# Shaping a nanobody against a bacterial DUF1638 protein

The target is a bacterial protein containing a DUF1638 domain. The site on it is mostly helical, with a few loop and strand residues, and mixes charged side chains with aromatic and other nonpolar ones.

Target sequence: MLRLKVIACDVLRREISYLSSRSPCYVDTTFLPQGLHENPDKLRAFLAEEIEKANGSFPYQLFEKKISYDYIILAYGLCDNSIVGLKSLNIPLAVPKAHDCITMILGSKERYTELFNEYPGTFWYSRGWIERSLQPGKERYEITYKSYVDKYGDDNAEYLMEMEQGWFKSYNRAFFINWECLGNSDFYRSFTKESADYLKWNFSEEQGSPSLLEKMLKGEFNESEVLIVPPGKAIAPSFDTEIIRQE

Starting nanobody (VHH): DVQLVESGGGLVNPGGSLRLSCAASGRISERTITGWFRQAPGKEREFVVAIDALGNTTDAVSLEGRFTISRDNAKNTVYLQINSLRPEDTAVYYCASKEVPLSLISEDNVPEFYWGQGTLVTVSS

Here is the predicted structure of the unmutated complex.
Amino acid sequence: MLRLKVIACDVLRREISYLSSRSPCYVDTTFLPQGLHENPDKLRAFLAEEIEKANGSFPYQLFEKKISYDYIILAYGLCDNSIVGLKSLNIPLAVPKAHDCITMILGSKERYTELFNEYPGTFWYSRGWIERSLQPGKERYEITYKSYVDKYGDDNAEYLMEMEQGWFKSYNRAFFINWECLGNSDFYRSFTKESADYLKWNFSEEQGSPSLLEKMLKGEFNESEVLIVPPGKAIAPSFDTEIIRQE
Amino acid sequence: DVQLVESGGGLVNPGGSLRLSCAASGRISERTITGWFRQAPGKEREFVVAIDALGNTTDAVSLEGRFTISRDNAKNTVYLQINSLRPEDTAVYYCASKEVPLSLISEDNVPEFYWGQGTLVTVSS
């Protein structure tokens, strides 16, 4: 039976917890706070620390035998090079060949590319993003505006909000990625529809596929979807459809 | 992090024109807003004009269109053209830059502007 350590963004909590409960492996997960991807150096430091801890011991020590994890799964995409340079001393890393968590929720980098090309003005919504961040919408607007008023005064805040909303003009679609198996879909769908109505965006929904993450949490690492990084090797960006490589 | 360096300030006569430059380096993305603020002696810093990566601009209505922003993407430089200068335009002019976050966790995490050191514009009275 494989022993897997998963390090993931908290926005994937529902998806990873669901799949972990169904895995034939021992799966231990550490969730890191959402928002770290916007500071790649900080994210890299947090990931390096968790990788180091996982190399230290397996938490289920049996008698006199020291047991370790078989793989460390980094449930992170390239994320603006945040994972570049990461390595593990003793335990191999398994890393999805993905640009970000949206690819993992959709279950296919090919499907991500198709949707991105068909709907270039898409803003993605998922259970975790809705629960752990302020997605574009009324509440986010009001919080941002209050922050600008507090820091820069009423007159300046009005101009700053106009500029900030200007970059939202490059978007025209609130796109909900659903996993029906997680339940309570109507709540997140309604949230996304209400956000779209507020922003004057179109609404779309796609059923994601758990296949990529499910295979990873079962220890099934096919080469086209997952990079295995041997101990002592580092993650590097690839300049092709593979997205990442080891070196 | 973003580093901003202003240049082009100086002394000008009323009715004159001046062009300020703001060179940016570091992390620049399609979500980056760059703009100009100014601070006259004894006054609070006020918004002048800003531009996003798509070329959309917003300027302060009270400045009557006399302030124009433009961008040179090849040089990562933003320019402020000031026309019909008046003595009340005398101020330190600051370049500022921020990103619109893709996700926002809480009000405490609204990103702040990165500021340049400022360049003085003096319009003789």

Numbering runs sequentially along each chain, without an antibody scheme. Every structure and binding outcome here comes from computation rather than measurement. Each design changes the running best, initially the starting nanobody.

## Design 1

Q: What do L102A and E107L do in the binder's CDR3 loop?

A: Predicted affinity is lower, so neither is kept. L102 originally rests against target F123, while E107 touches target I143 and forms a salt bridge with K146. Losing bulk and charge may both matter, but the variant has no reliable modelled position in which to check.

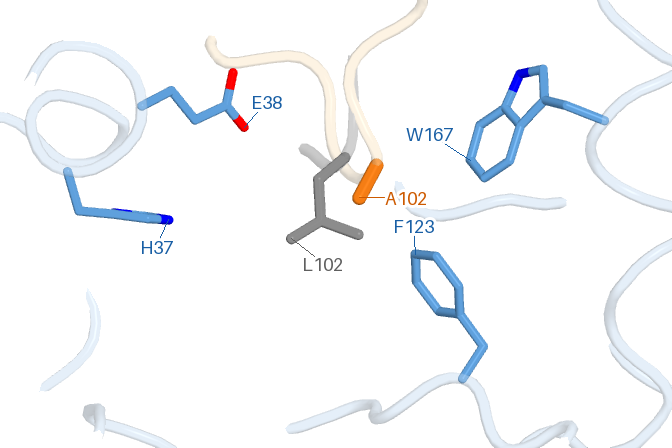
L102A near target E38, F123 and W167, with the old side chain gray, the new one orange and target residues blue. Only one of the repeated predictions is pictured each time, with dashes for its possible hydrogen bonds; only those that persist from model to model count as bonds in the text.

## Design 2

Q: How does R31E in CDR1 fare alongside F113R in CDR3?

A: The calculation strongly disfavors the pair. In the starting design, which stays, R31 lies against target W167 and F113 against target Y152 and L160. The variant cannot be placed with confidence, though a charge at 113 plausibly suits those largely nonpolar neighbours poorly.

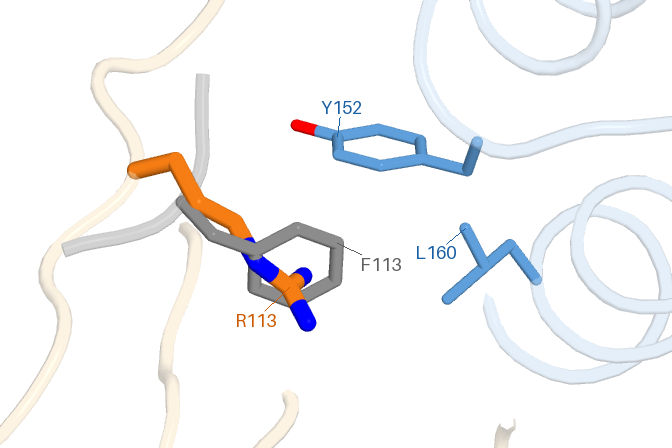
F113R, laid onto the earlier design's pose, beside target Y152 and L160.

## Design 3

Q: What about T58K in CDR2 with L102S?

A: This design is disfavored by the calculation and set aside. K58 adds contact with target Y159 and a salt bridge to E162. S102 keeps its backbone hydrogen bonds to target E38 and R140 and adds a side-chain bond to E38, but loses F123. The polar gains may not repay that lost nonpolar contact.

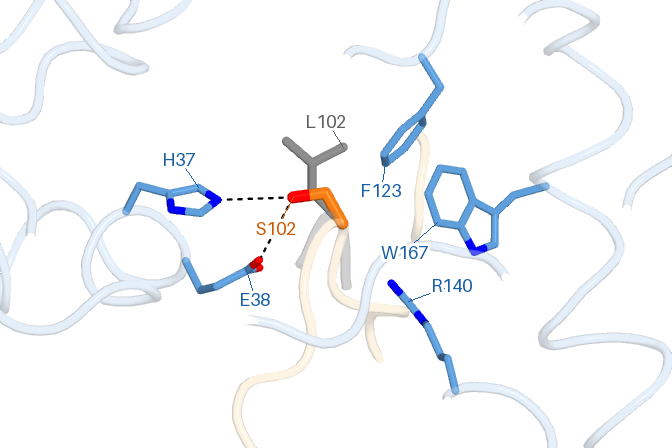
L102S among target E38, F123, R140 and W167.

## Design 4

Q: What follows from D59Y and F113N?

A: Predicted affinity is lower, and the start remains the running best. Binder position 59 only grazes target Y159 either way. N113 hydrogen-bonds to target Y152 but gives up phenylalanine's fit against Y152 and L160, suggesting that this patch prefers a hydrophobic partner.

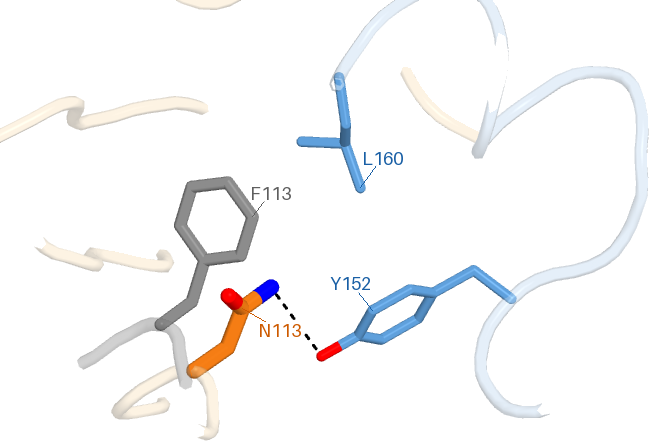
F113N next to target Y152 and L160.

## Design 5

Q: How do S106R and F113M compare with the running best?

A: Predicted affinity is higher, and both carry forward. Where S106 only brushed target L134, R106 lies along target R132, S133 and L134, hydrogen-bonds to the backbone from I130 through S133, and forms a salt bridge with E139. Arginine's long reach and multiple hydrogen-bond donors suit such a site. M113 preserves the nonpolar contact with target Y152 and L160 and adds a backbone bond to Y152. Either change could contribute.

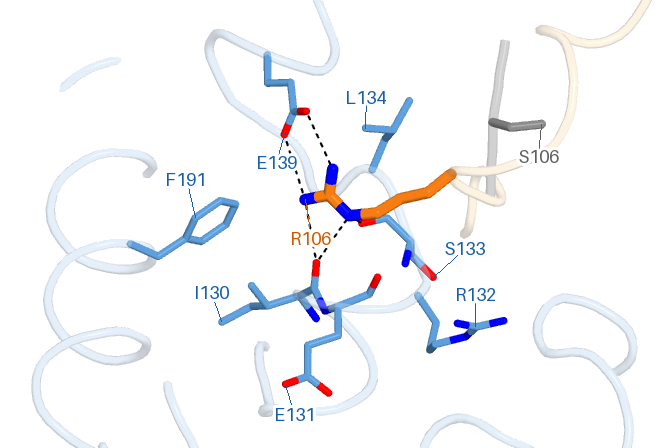
S106R with target I130 through L134 and E139.

## Design 6

Q: What happens with L102M and L104P?

A: Predicted affinity is much lower, so design 5 stands. There, L102 nestles against target E38, F123 and W167, while L104 touches target L134 and R140 and pairs its backbone with that of L134. With no dependable model of the new complex, the contacts cannot show which change is responsible.

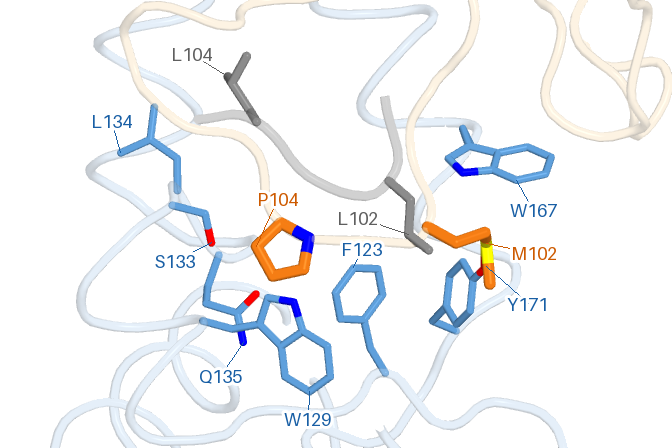
L102M and L104P near target F123, W129, L134 and W167.

## Design 7

Q: Where do R27K, S103G and E107D lead?

A: The calculation disfavors them, and they are dropped. G103 loses serine's hydrogen bonds to target Q34 and E38, and the shorter D107 loses the salt bridge that E107 makes with target R132 in the running best. Binder R27 was barely in contact, so the CDR3 losses seem the likelier cause.

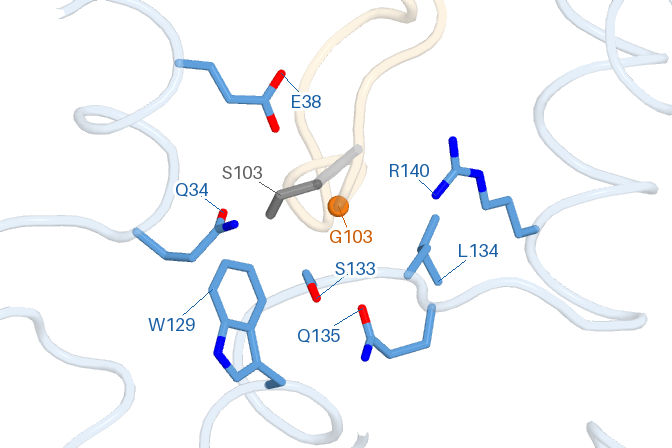
S103G with target Q34, E38, W129 and Q135.

## Design 8

Q: What is the effect of V100T and I105L?

A: Predicted affinity is essentially unchanged, and design 5 remains the running best. T100, shaped like valine but more polar, keeps contact with target E164 and loses W167. L105 meets target Q34 as isoleucine did. These similarly sized replacements appear tolerated.

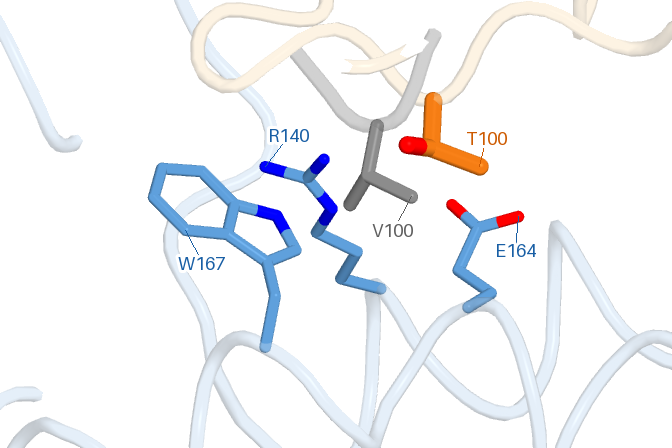
V100T beside target R140, E164 and W167.

## Design 9

Q: How does K98L fare with L104P?

A: The pair is favored by the calculation and becomes the running best. L98 gives up a hydrogen bond to target Y148 and a salt bridge to E164, leaving only light contact with Y148 and L160. P104 retains leucine's contacts, including the backbone bond to target L134. Next door, binder S103 gains contact with target W129 and a hydrogen bond to Q135.

Proline may steady the loop, or leucine may avoid the cost of partly burying a lysine. Proline is evidently acceptable here, which points suspicion for design 6 toward L102M or that particular combination.

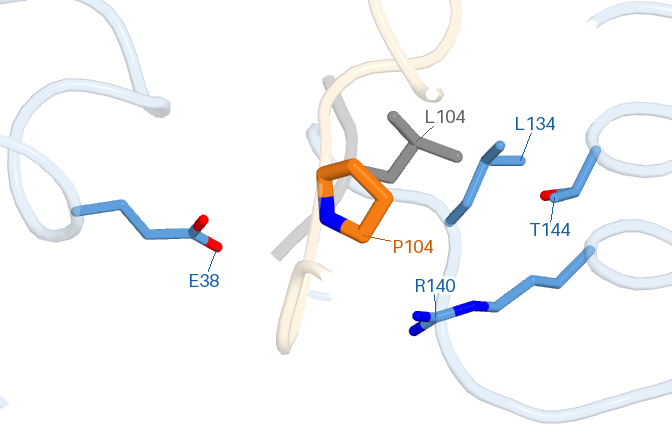
L104P near target L134, R140 and T144.

## Design 10

Q: What do A53G, T58V and E112D bring?

A: Predicted affinity is higher, and all three join the running best. V58 keeps contact with target E162 and M163 and adds Y159, plausibly because a methyl suits the aromatic ring better than threonine's hydroxyl. D112 preserves the salt bridge to target K151, and binder position 53 has no consistent contact before or after. Only position 58 gains a partner, but its effect is not isolated.

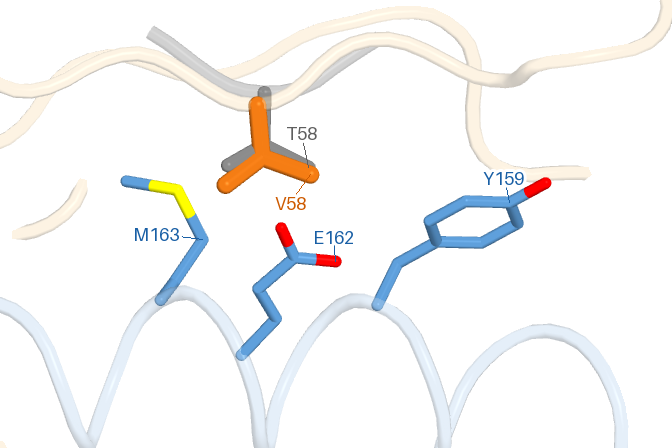
T58V alongside target Y159, E162 and M163.

## Design 11

Q: What comes of V58S, P104L and P111Y?

A: They are strongly disfavored by the calculation and discarded. S58 loses target Y159 and E162, and Y111 loses proline's backbone bond to target Y152. L104 keeps the same partners, yet binder S103 loses bonds to target Q34 and Q135. That echoes design 9 in reverse, hinting that P104 helps position its neighbour.

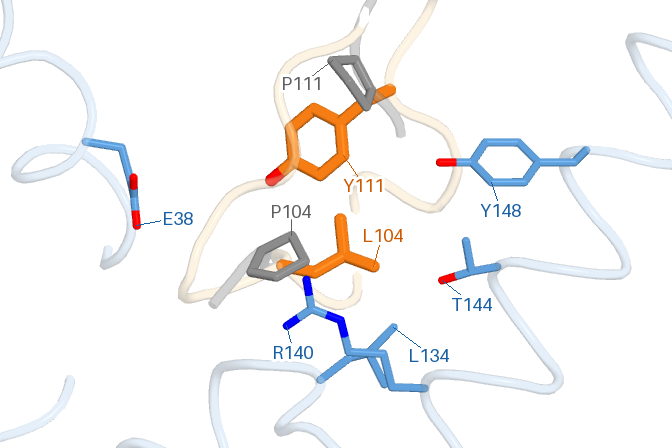
P104L and P111Y with target L134, R140, T144 and Y148.

## Design 12

Q: And R31N together with P104D?

A: Predicted affinity is much lower, leaving design 10 in place. The shorter N31 hardly reaches target W167. D104 leaves target L134 and R140 for Q34 and G35, while binder I105 takes over the backbone bond to L134. The loop appears to slip by a residue, perhaps because aspartate suits the spot beside L134 poorly.

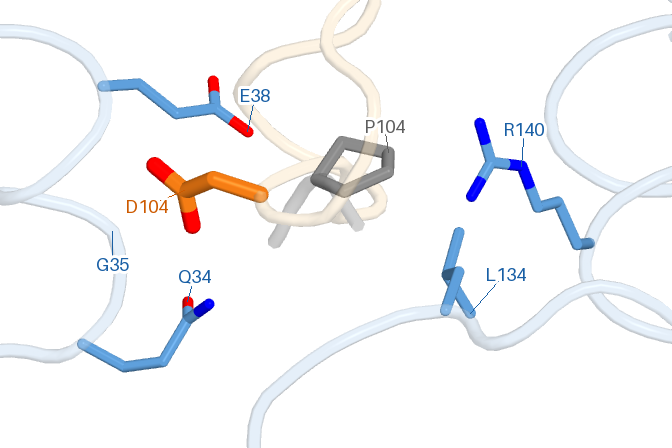
P104D among target Q34, G35, L134 and R140.

## Design 13

Q: How does the binder respond to R106S and N109G?

A: The calculation strongly disfavors this design, and it is not kept. S106 loses arginine's bonds to the target backbone and its salt bridge with E139. G109 gives up contact with target L134 and a hydrogen bond to S147. This fits an anchoring role for R106, though N109 may matter too.

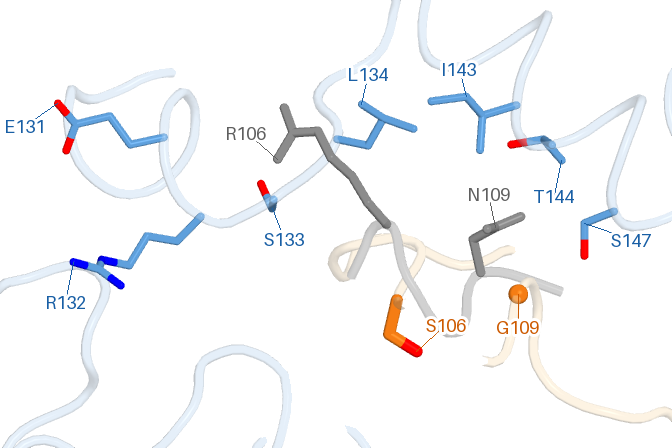
R106S and N109G near target E131, S133, L134 and S147.

## Design 14

Q: What results from D52A, V58A and R106D?

A: Predicted affinity is far lower, so the running best holds. No trustworthy bound arrangement emerges. D106 could repel target E139, which arginine attracts, and A58 offers less surface to target Y159, E162 and M163. Binder D52 had only glancing contacts to lose.

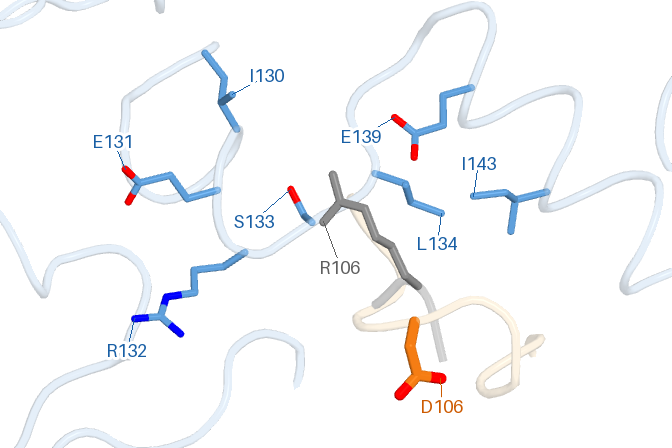
R106D with target I130 through L134 and E139.

## Design 15

Q: What do T57Q and S103A do?

A: The pair is disfavored by the calculation and left behind. Binder position 57 skims target M163 either way. A103 keeps the backbone bonds to target Q34 and E38 and the contact with W129, but loses the hydrogen bond to Q135, suggesting that serine's hydroxyl is useful.

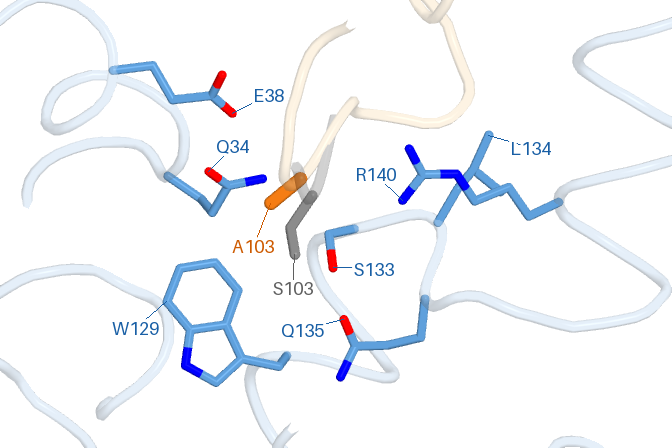
S103A beside target Q34, E38, W129 and Q135.

## The resulting nanobody

Design 10 is the overall best, with much higher predicted affinity than the start and a confidently modelled interface. It carries A53G, T58V, K98L, L104P, S106R, E112D and F113M.

Final sequence: DVQLVESGGGLVNPGGSLRLSCAASGRISERTITGWFRQAPGKEREFVVAIDGLGNTVDAVSLEGRFTISRDNAKNTVYLQINSLRPEDTAVYYCASLEVPLSPIREDNVPDMYWGQGTLVTVSS

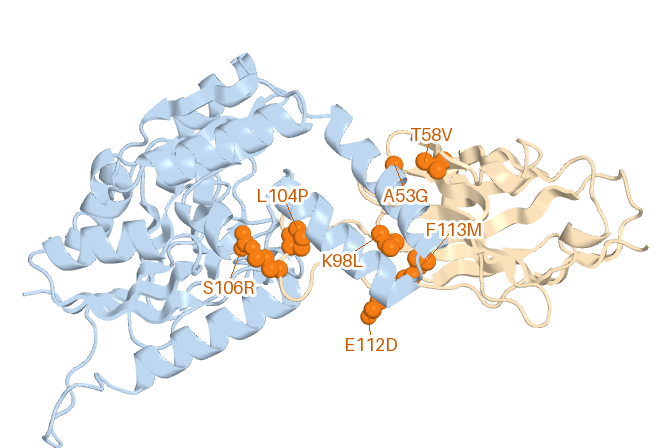
The whole final complex, with the target pale blue, the binder pale orange and side chains that differ from the start as orange spheres.

## What this target wants

Every design combines changes, so preferences at single positions are inferences. In the models, CDR3 carries most of the interface. The predictions favor leucine at binder position 102 against target F123 and W167, serine at 103 bonding to target Q135, and proline at 104 beside target L134, at least when paired with leucine at binder position 98. They also favor arginine at 106, reaching target E139 and the nearby backbone.

Along the target stretch from Y152 to M163, the predictions favor nonpolar partners: methionine or phenylalanine at binder position 113, and valine at 58. Binder framework residues, including F47 and V61, also meet this stretch but are untested.

The calculations argue against replacing binder L102, removing the hydroxyl at 103, putting aspartate at 104 or 106, shortening 31, 58 or 106, or making 113 polar. Above all, they discourage trading a good nonpolar contact for an extra hydrogen bond.